# Mutating a nanobody against a SecDF head subdomain

The target was a SecDF P1 head subdomain domain-containing protein from Rhodothermales.

Target sequence: MPDPAPPPSPDVAPPTDVVLAGEGLVVTVGTESLRLGADAVRAVERIEDAYMGPTLAVVLTDAAAERFAEMTGANVGKQVVVTLDGGVLIALTVQGRITDGQLPVPVGPGGPEDLERRVREAVVAR

Starting nanobody, numbered sequentially along the chain: QVQLVESGGGLVQPGGSLRLSCAASGFTTFRPNMAWFRQAPGKEREGVSWLFSFTGGITYVDSVKDRFTISRHNANNTVYLQMNMLKPEDTAIYYCAAGNGLNTSPSEDAFDYWGQGTQVTVSS

A model of the two together, with the target as the first chain:
């Protein structure tokens, strides 16, 4: 669960890629968020994972991957939380800077209905 | 079928270096965690180094910190353990292990796939 964001400094514009949890597919690390829409996602690959079953590997653009690496590197010990429309899909403790630009989203039959379709719609949204 | 194959072991003098390799194939797991464990004669197997691939962690047992380095080369699907400043107490069979990328436990039971092991012997 994300902590509330601190107020921005009055002399510094807030980062344009900060997104409050809510609509769409969002990754949050500490108080920083990144919306995983058309500007952040390059591809989605379906895999049959030995542990998670059917899974979408969300492949980030280079820019989003670098942003995610910065978010995780600055927030060791806090959680990476992926939400879809505010519902938590994955929450894991950050152990270090994450650099390979992919996020797993399980979409198997034990999860919310239409999850794969909803994730695929979310990653192409503006 | 998952296979892990270690190589690079051998006989080395104290103070020397070795580089172990672990070639991984057959995985259908999103970014598996990878680890090196070792078992010295007459001792229980112990963890040496861990690469927690999704969560970003790299961890070492205290006795090898600053001497050993774990790394991964995605292009050839290989994990390495660079071992420097080797000591006689590093003598052991070294095992490569792999487990669920979402499991952050360093314990042996978090790792489901194991190589056959490669012998490292440090003696004068």
């Amino acid at each position: 669960m994300p902590d509330p964001a601190p107020p921005p400094s009055p002399d510094v514009a807030p980062p344009t890629d900060v997104v409050l949890a809510g609509e769409g597919l969002v990754v949050t690390v500490g108080t920083e968020s990144l919306r995983l829409g058309a500007d952040a996602v390059r591809a989605v690959e379906r895999i049959e994972d030995a542990y998670m079953g059917p899974t979408l590997a969300v492949v980030l653009t280079d820019a989003a991957a670098e942003r995610f690496a910065e978010m995780t590197g600055a927030n060791v010990g806090k959680q990476v939380v992926v939400t879809l429309d505010g519902g938590v899909l994955i929450a894991l403790t950050v152990q270090g800077r994450i650099t390979d630009g992919q996020l797993p989203v399980p979409v198997g039959p034990g999860g919310p209905e239409d999850l794969e379709r909803r994730v695929r719609e979310a990653v192409v949204a503006r | 079928q998952v296979q892990l194959v270690e190589s690079g072991g051998g006989l080395v003098q104290p103070g020397g270096s070795l580089r172990l390799s672990c070639a991984a194939s057959g995985f259908t797991t999103f970014r598996p965690n990878m680890a090196w464990f070792r078992q010295a004669p007459g001792k229980e197997r112990e963890g040496v180094s861990w690469l927690f691939s999704f969560t970003g962690g790299i961890t070492y047992v205290d006795s090898v910190k600053d001497r050993f380095t774990i790394s991964r080369h995605n292009a050839n699907n290989t994990v390495y353990l660079q071992m420097n400043m080797l000591k006689p107490e590093d003598t052991a069979i070294y095992y490569c292990a792999a487990g669920n990328g979402l499991n952050t436990s360093p314990s042996e039971d978090a790792f489901d796939y194991w190589g056959q092991g490669t012998q490292v012997t440090v003696s004068s």

All structures and outcomes below were computed rather than measured, so they are plausible predictions that await testing.

Step 1. Mutating the binder's glycine 56 to alanine in CDR2 and leucine 102 to lysine in CDR3 decreased predicted affinity. Gly56 had only grazed the target loop from Gln95 to Ile98, while Leu102 had rested on the target's Met52 and Leu92. The variant had no reliable pose. A charge may have suited that hydrophobic patch poorly, but the added methyl group at 56 could also have been responsible.

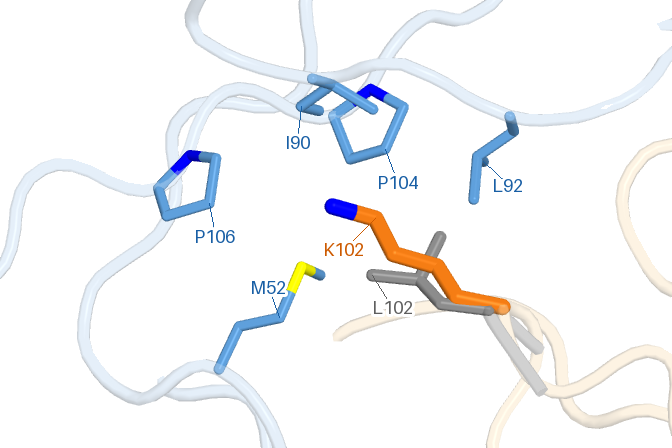
Leucine 102 to lysine, overlaid on the earlier pose near Met52, Ile90 and Leu92, with the old side chain gray, the new one orange and target residues blue. Each close-up shows one of several predicted models, with close polar atoms joined by dashes; the discussion ignores those that don't recur across predictions.

Step 2. Arginine 31 to lysine in CDR1, threonine 55 to tyrosine in CDR2 and asparagine 100 to phenylalanine in CDR3 together ranked worse. Arg31 had formed a salt bridge with the target's Asp100, Thr55 had hydrogen-bonded to its Gln95 and Gly96, and Asn100 had lain against its Tyr51. With three contact sites altered and no dependable pose, no single mutation could be blamed.

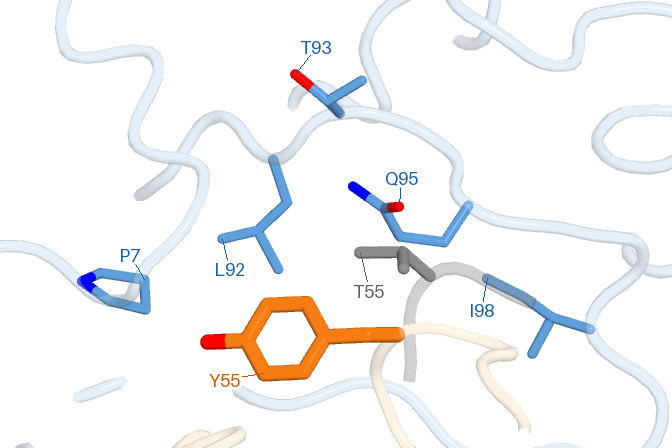
Threonine 55 to tyrosine, with the target's Leu92, Thr93, Gln95 and Ile98.

Step 3. Changing threonine 29 to serine in CDR1 left predicted affinity about the same. Serine kept threonine's contact with the target's Tyr51 and added a hydrogen bond to its Asp49, while the binder's Phe54 lost contact with the target's Leu103. Gain and loss may have cancelled, and the starting design was retained.

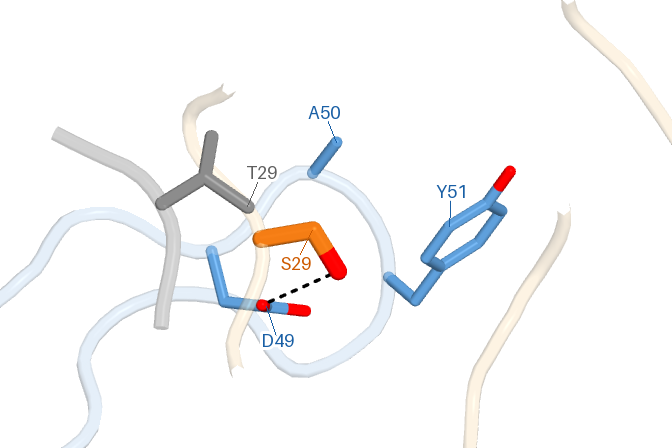
Threonine 29 to serine, beside the target's Asp49, Ala50 and Tyr51.

Step 4. With asparagine 100 to tyrosine, the modelled interface improved, giving a new best design so far. Asparagine had touched the target's Tyr51 and hydrogen-bonded to it through the backbone, yet tyrosine made no lasting contact. Instead the pose shifted. CDR1 gave up contacts with the target loop from Asp49 to Tyr51, the binder's Thr29 bonded to Glu45 on a target strand, and its Ser53 settled against the target's Asp100. The benefit probably came from this repositioning.

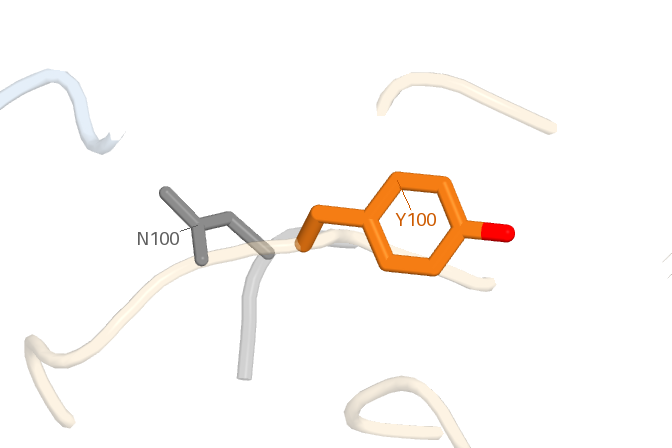
Asparagine 100 to tyrosine, with the old binder overlaid on the new pose and no target residue near enough to draw.

Step 5. Phenylalanine 30 to tryptophan in CDR1, combined with tyrosine 100 to lysine, increased predicted affinity greatly, and both were carried forward. Phe30 had lain on the target's Glu45, Ile47, Ala57 and Gln102, and tryptophan kept the first three. Lys100 just reached the target's Asp49, while the binder's Ser53 lost its packing against the target's Asp100. The larger ring may have covered the strand surface better, and lysine may have suited the acidic surroundings, but their contributions could not be separated.

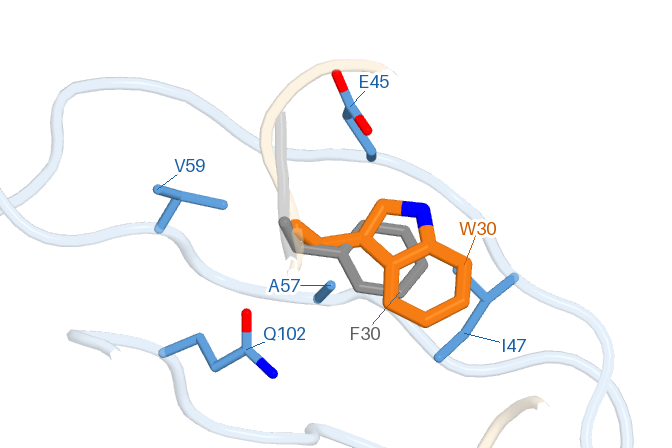
Phenylalanine 30 to tryptophan, with the target's Glu45, Ile47, Ala57, Val59 and Gln102.

Step 6. The calculation strongly disfavored serine 53 to asparagine in CDR2. Serine had hydrogen-bonded to the target's Gln102, whereas asparagine only brushed that residue and Asp100. New hydrogen bonds from the binder's Arg31 and Phe54 to the target's Asp100 did not compensate. The short hydroxyl side chain apparently fitted this spot better than a longer amide.

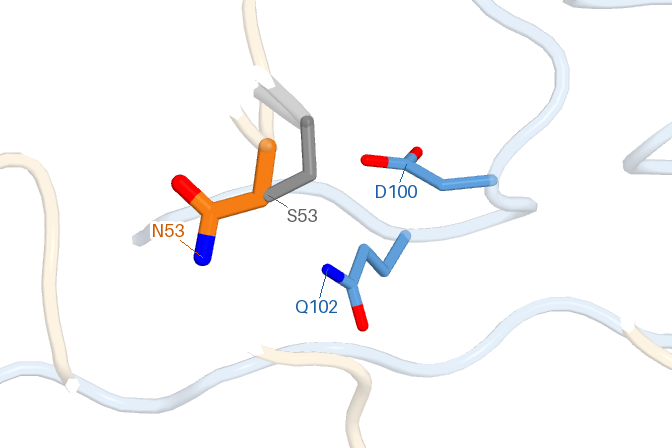
Serine 53 to asparagine, near the target's Asp100 and Gln102.

Step 7. Two CDR3 mutations, leucine 102 to tyrosine and threonine 104 to aspartate, ranked far worse. Leu102 had contacted the target's Asp49, Met52 and Pro104, with a backbone hydrogen bond to Asp49, and Thr104 had bonded to the target's Ser9. The variant could not be placed with confidence, so the contacts did not reveal the cause.

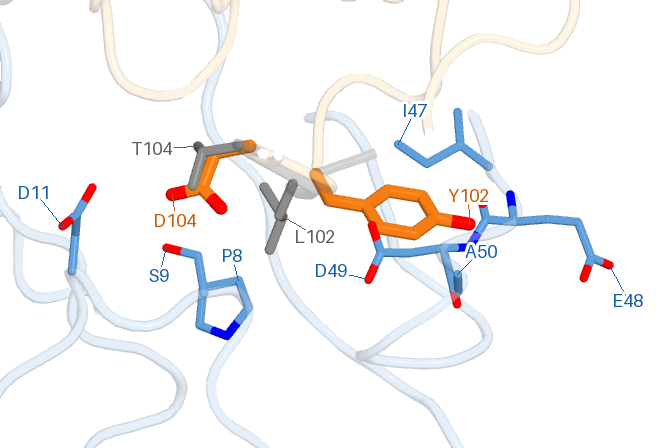
Leucine 102 to tyrosine and threonine 104 to aspartate, overlaid on the earlier pose near the target's Ser9, Ile47 and Asp49.

Step 8. The modelled interface deteriorated sharply with glycine 56 to aspartate and leucine 102 to serine. No trustworthy pose emerged. Serine removed most of the nonpolar surface that had met the target's Met52 and Pro104, and aspartate put a charged side chain where glycine had skimmed the target's Gln95 loop. Either could have been costly.

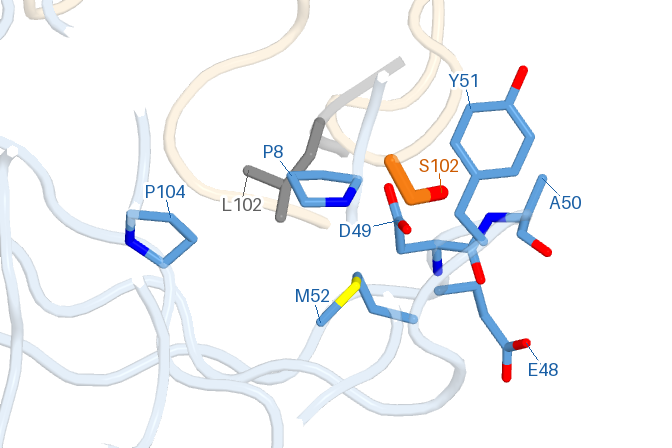
Leucine 102 to serine, overlaid on the earlier pose near the target's Asp49, Met52 and Pro104.

Step 9. Threonine 28 to asparagine in CDR1, with serine 53 to valine and glycine 57 to leucine in CDR2, lowered predicted affinity. Asn28 lost threonine's hydrogen bond to the target's Glu45. Val53 leaned on the target's Asp100 but could not reproduce serine's bond to Gln102. Leu57 made fuller contact with the target's Gln95 than glycine had, while the binder's Trp30 lost contact with the target's Ala57. The added packing seemingly did not repay these losses.

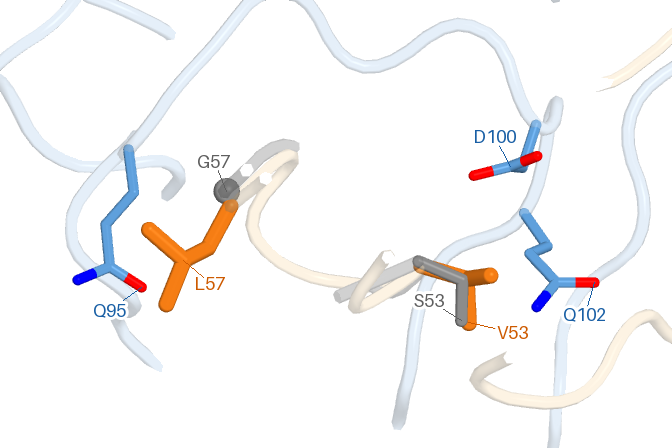
Serine 53 to valine and glycine 57 to leucine, with the target's Gln95, Asp100 and Gln102.

Step 10. On its own, glycine 101 to tryptophan in CDR3 was heavily disfavored by the calculation. Glycine had lightly touched the target's Ile47 and Asp49, and with tryptophan the pose became uncertain. There may have been no room for a large ring, or the loop may have needed glycine's backbone flexibility.

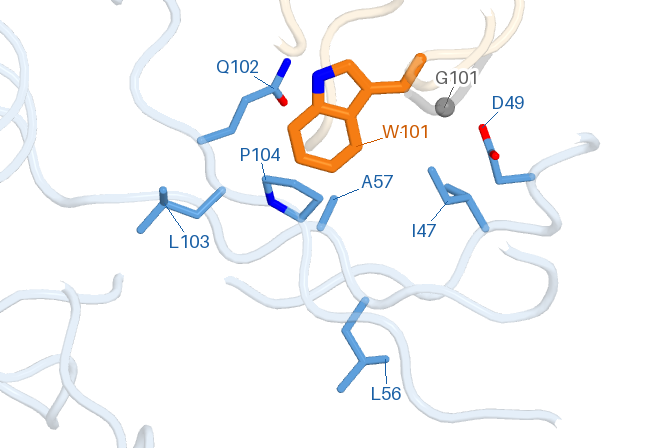
Glycine 101 to tryptophan, with the target's Ile47, Asp49, Ala57 and Pro104.

Step 11. Predicted affinity fell steeply on mutating arginine 31 to serine. Serine kept the contact with the target's Asp100 and the backbone bond to its Gln102, and it removed a positive charge near the target's Arg42. However, the pose shifted and the binder's Ser53 lost its bond to Gln102. Arginine's length and charge beside Asp100 probably helped hold the arrangement, although no salt bridge was modelled there at this stage.

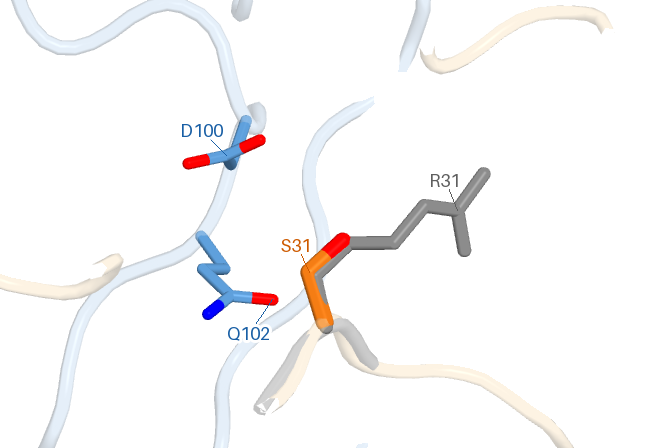
Arginine 31 to serine, beside the target's Asp100 and Gln102.

Step 12. Threonine 28 to asparagine, phenylalanine 54 to histidine in CDR2 and asparagine 103 to phenylalanine in CDR3 ranked much worse as a set. Thr28 and Asn103 had hydrogen-bonded to the target's Glu45 and Tyr51, respectively, and Phe54 had covered its Ile47, Gln102, Leu103 and Pro104. A more polar ring on that largely hydrophobic surface was one possible cause, but no credible pose was available to check.

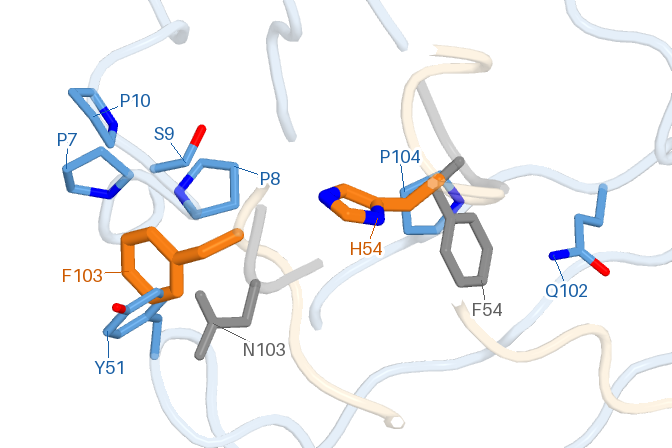
Asparagine 103 to phenylalanine and phenylalanine 54 to histidine, overlaid on the earlier pose near the target's Tyr51, Gln102 and Pro104.

Step 13. Threonine 29 to histidine, leucine 102 to tyrosine and threonine 104 to aspartate increased predicted affinity, and this variant became the best design so far. His29 kept the backbone bond to the target's Glu45 and traded threonine's other bond for packing on Ala43 and Val59. Tyr102 left the target's Asp49 and spread across its Met52, Thr55, Ile90, Leu92 and Pro104. Asp104 lost the bond to the target's Ser9 and merely grazed Gln95. The binder's Arg31 regained its salt bridge with the target's Asp100. Only His29 distinguished this variant from step 7, so it made the difference in this combination, perhaps by steadying a pose in which tyrosine could reach the hydrophobic patch.

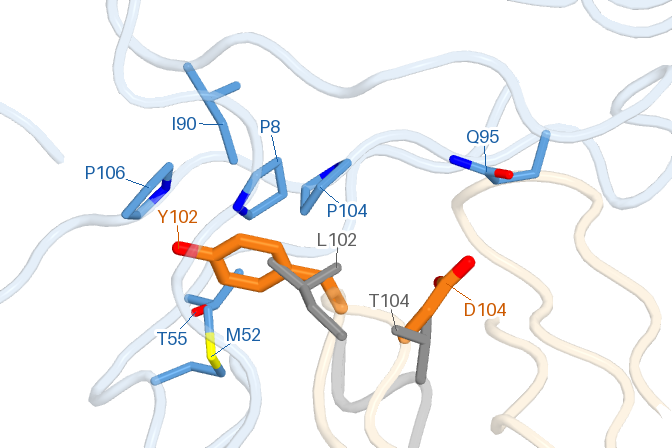
Leucine 102 to tyrosine and threonine 104 to aspartate, with the target's Met52, Thr55, Ile90, Gln95 and Pro104.

Step 14. Mutating tyrosine 102 to arginine made the modelled interface deteriorate. Arginine formed a backbone bond to the target's Asp49, but of tyrosine's packing partners it kept only Met52. New contacts from the binder's Arg72, Asn74 and Asn103 did not make up the difference. The patch appeared to prefer a broad, uncharged side chain, which was also consistent with the lysine and serine variants.

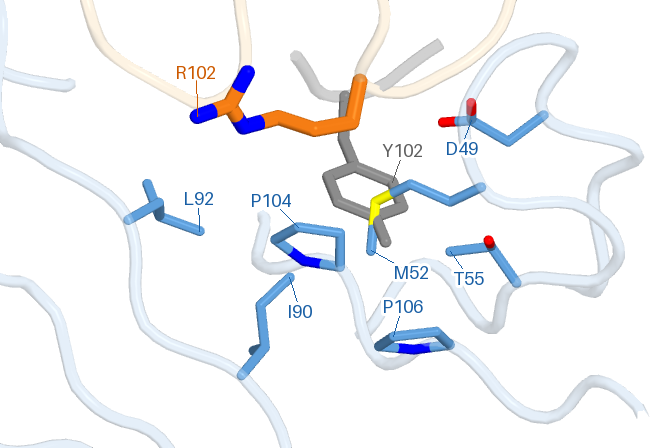
Tyrosine 102 to arginine, with the target's Asp49, Met52, Ile90, Leu92 and Pro104.

Step 15. Threonine 28 to isoleucine, threonine 55 to valine and glycine 57 to serine were strongly disfavored together. Thr28 had bonded to the target's Glu45, Thr55 had paired backbone to backbone with its Gln95 and Gly96, and Gly57 had lain at the edge of that loop. Two hydroxyl groups and a flexible glycine were lost at once, and without a reliable pose the cause remained open.

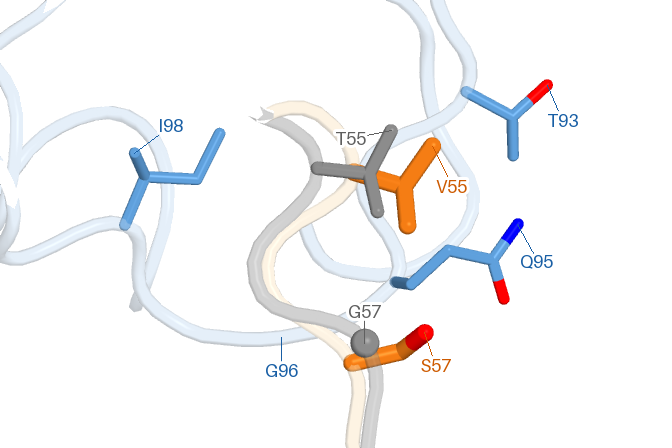
Threonine 55 to valine and glycine 57 to serine, overlaid on the earlier pose near the target's Thr93, Gln95 and Gly96.

Step 16. Arginine 31 to leucine with glycine 57 to leucine produced a large decrease in predicted affinity. The model found no convincing pose. Leucine could not replace arginine's salt bridge with the target's Asp100, a likely cost in view of step 11, though the added bulk beside the target's Gln95 and Gly96 may have contributed.

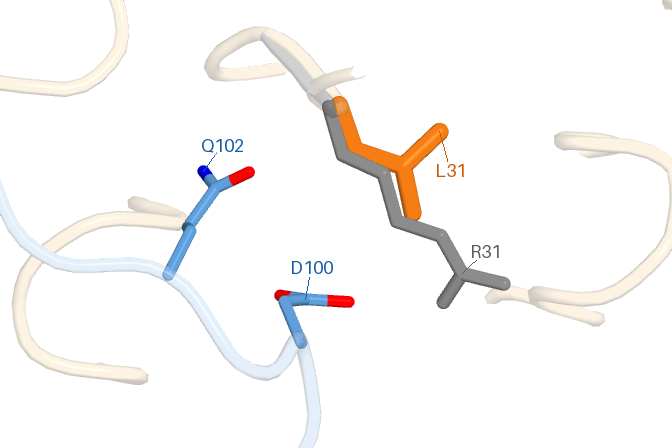
Arginine 31 to leucine, overlaid on the earlier pose beside the target's Asp100 and Gln102.

The best design overall came from step 13. It carried His29, Trp30, Lys100, Tyr102 and Asp104, had a confidently modelled interface, and ranked far better than the start.

Final sequence: QVQLVESGGGLVQPGGSLRLSCAASGFTHWRPNMAWFRQAPGKEREGVSWLFSFTGGITYVDSVKDRFTISRHNANNTVYLQMNMLKPEDTAIYYCAAGKGYNDSPSEDAFDYWGQGTQVTVSS

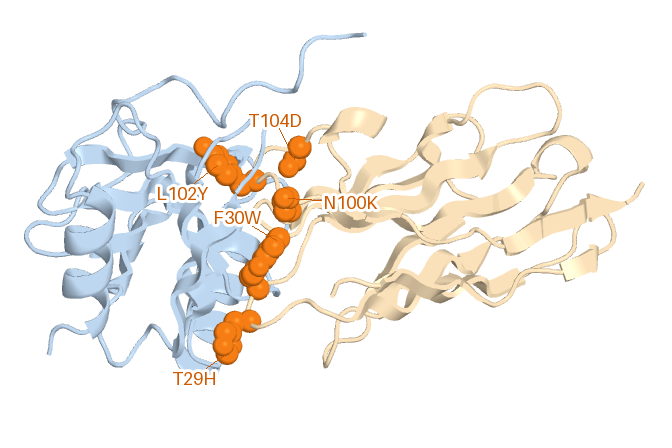
The whole final complex, with the target pale blue, the binder pale orange and side chains that differ from the start as orange spheres.

For this target, the predictions favored large rings on the nonpolar surfaces. The binder's Trp30 lay over the target's Ile47 and Ala57, and Phe54 over its Leu103 and Pro104. Tyr102 covered the target's Met52, Ile90 and Leu92, but was favored only alongside His29, which rested on the target's Ala43 and Val59.

Around these rings, the predictions favored positive charge near acidic residues and small polar side chains for hydrogen bonding. The binder's Arg31 and framework Arg72 formed salt bridges with the target's Asp100, and Lys100 lay beside its Asp49. Thr28, Ser53 and Thr55 bonded to the target's Glu45, Gln102 and Gln95 loop, respectively, Thr55 through its backbone.

The clearest things to avoid, each disfavored as a single mutation, were serine at binder position 31, asparagine at 53, tryptophan at 101 and arginine at 102. Replacing Thr28, Phe54, Thr55, Gly56 or Gly57 was also disfavored, but only ever in combination, so the case for keeping each of them was less certain.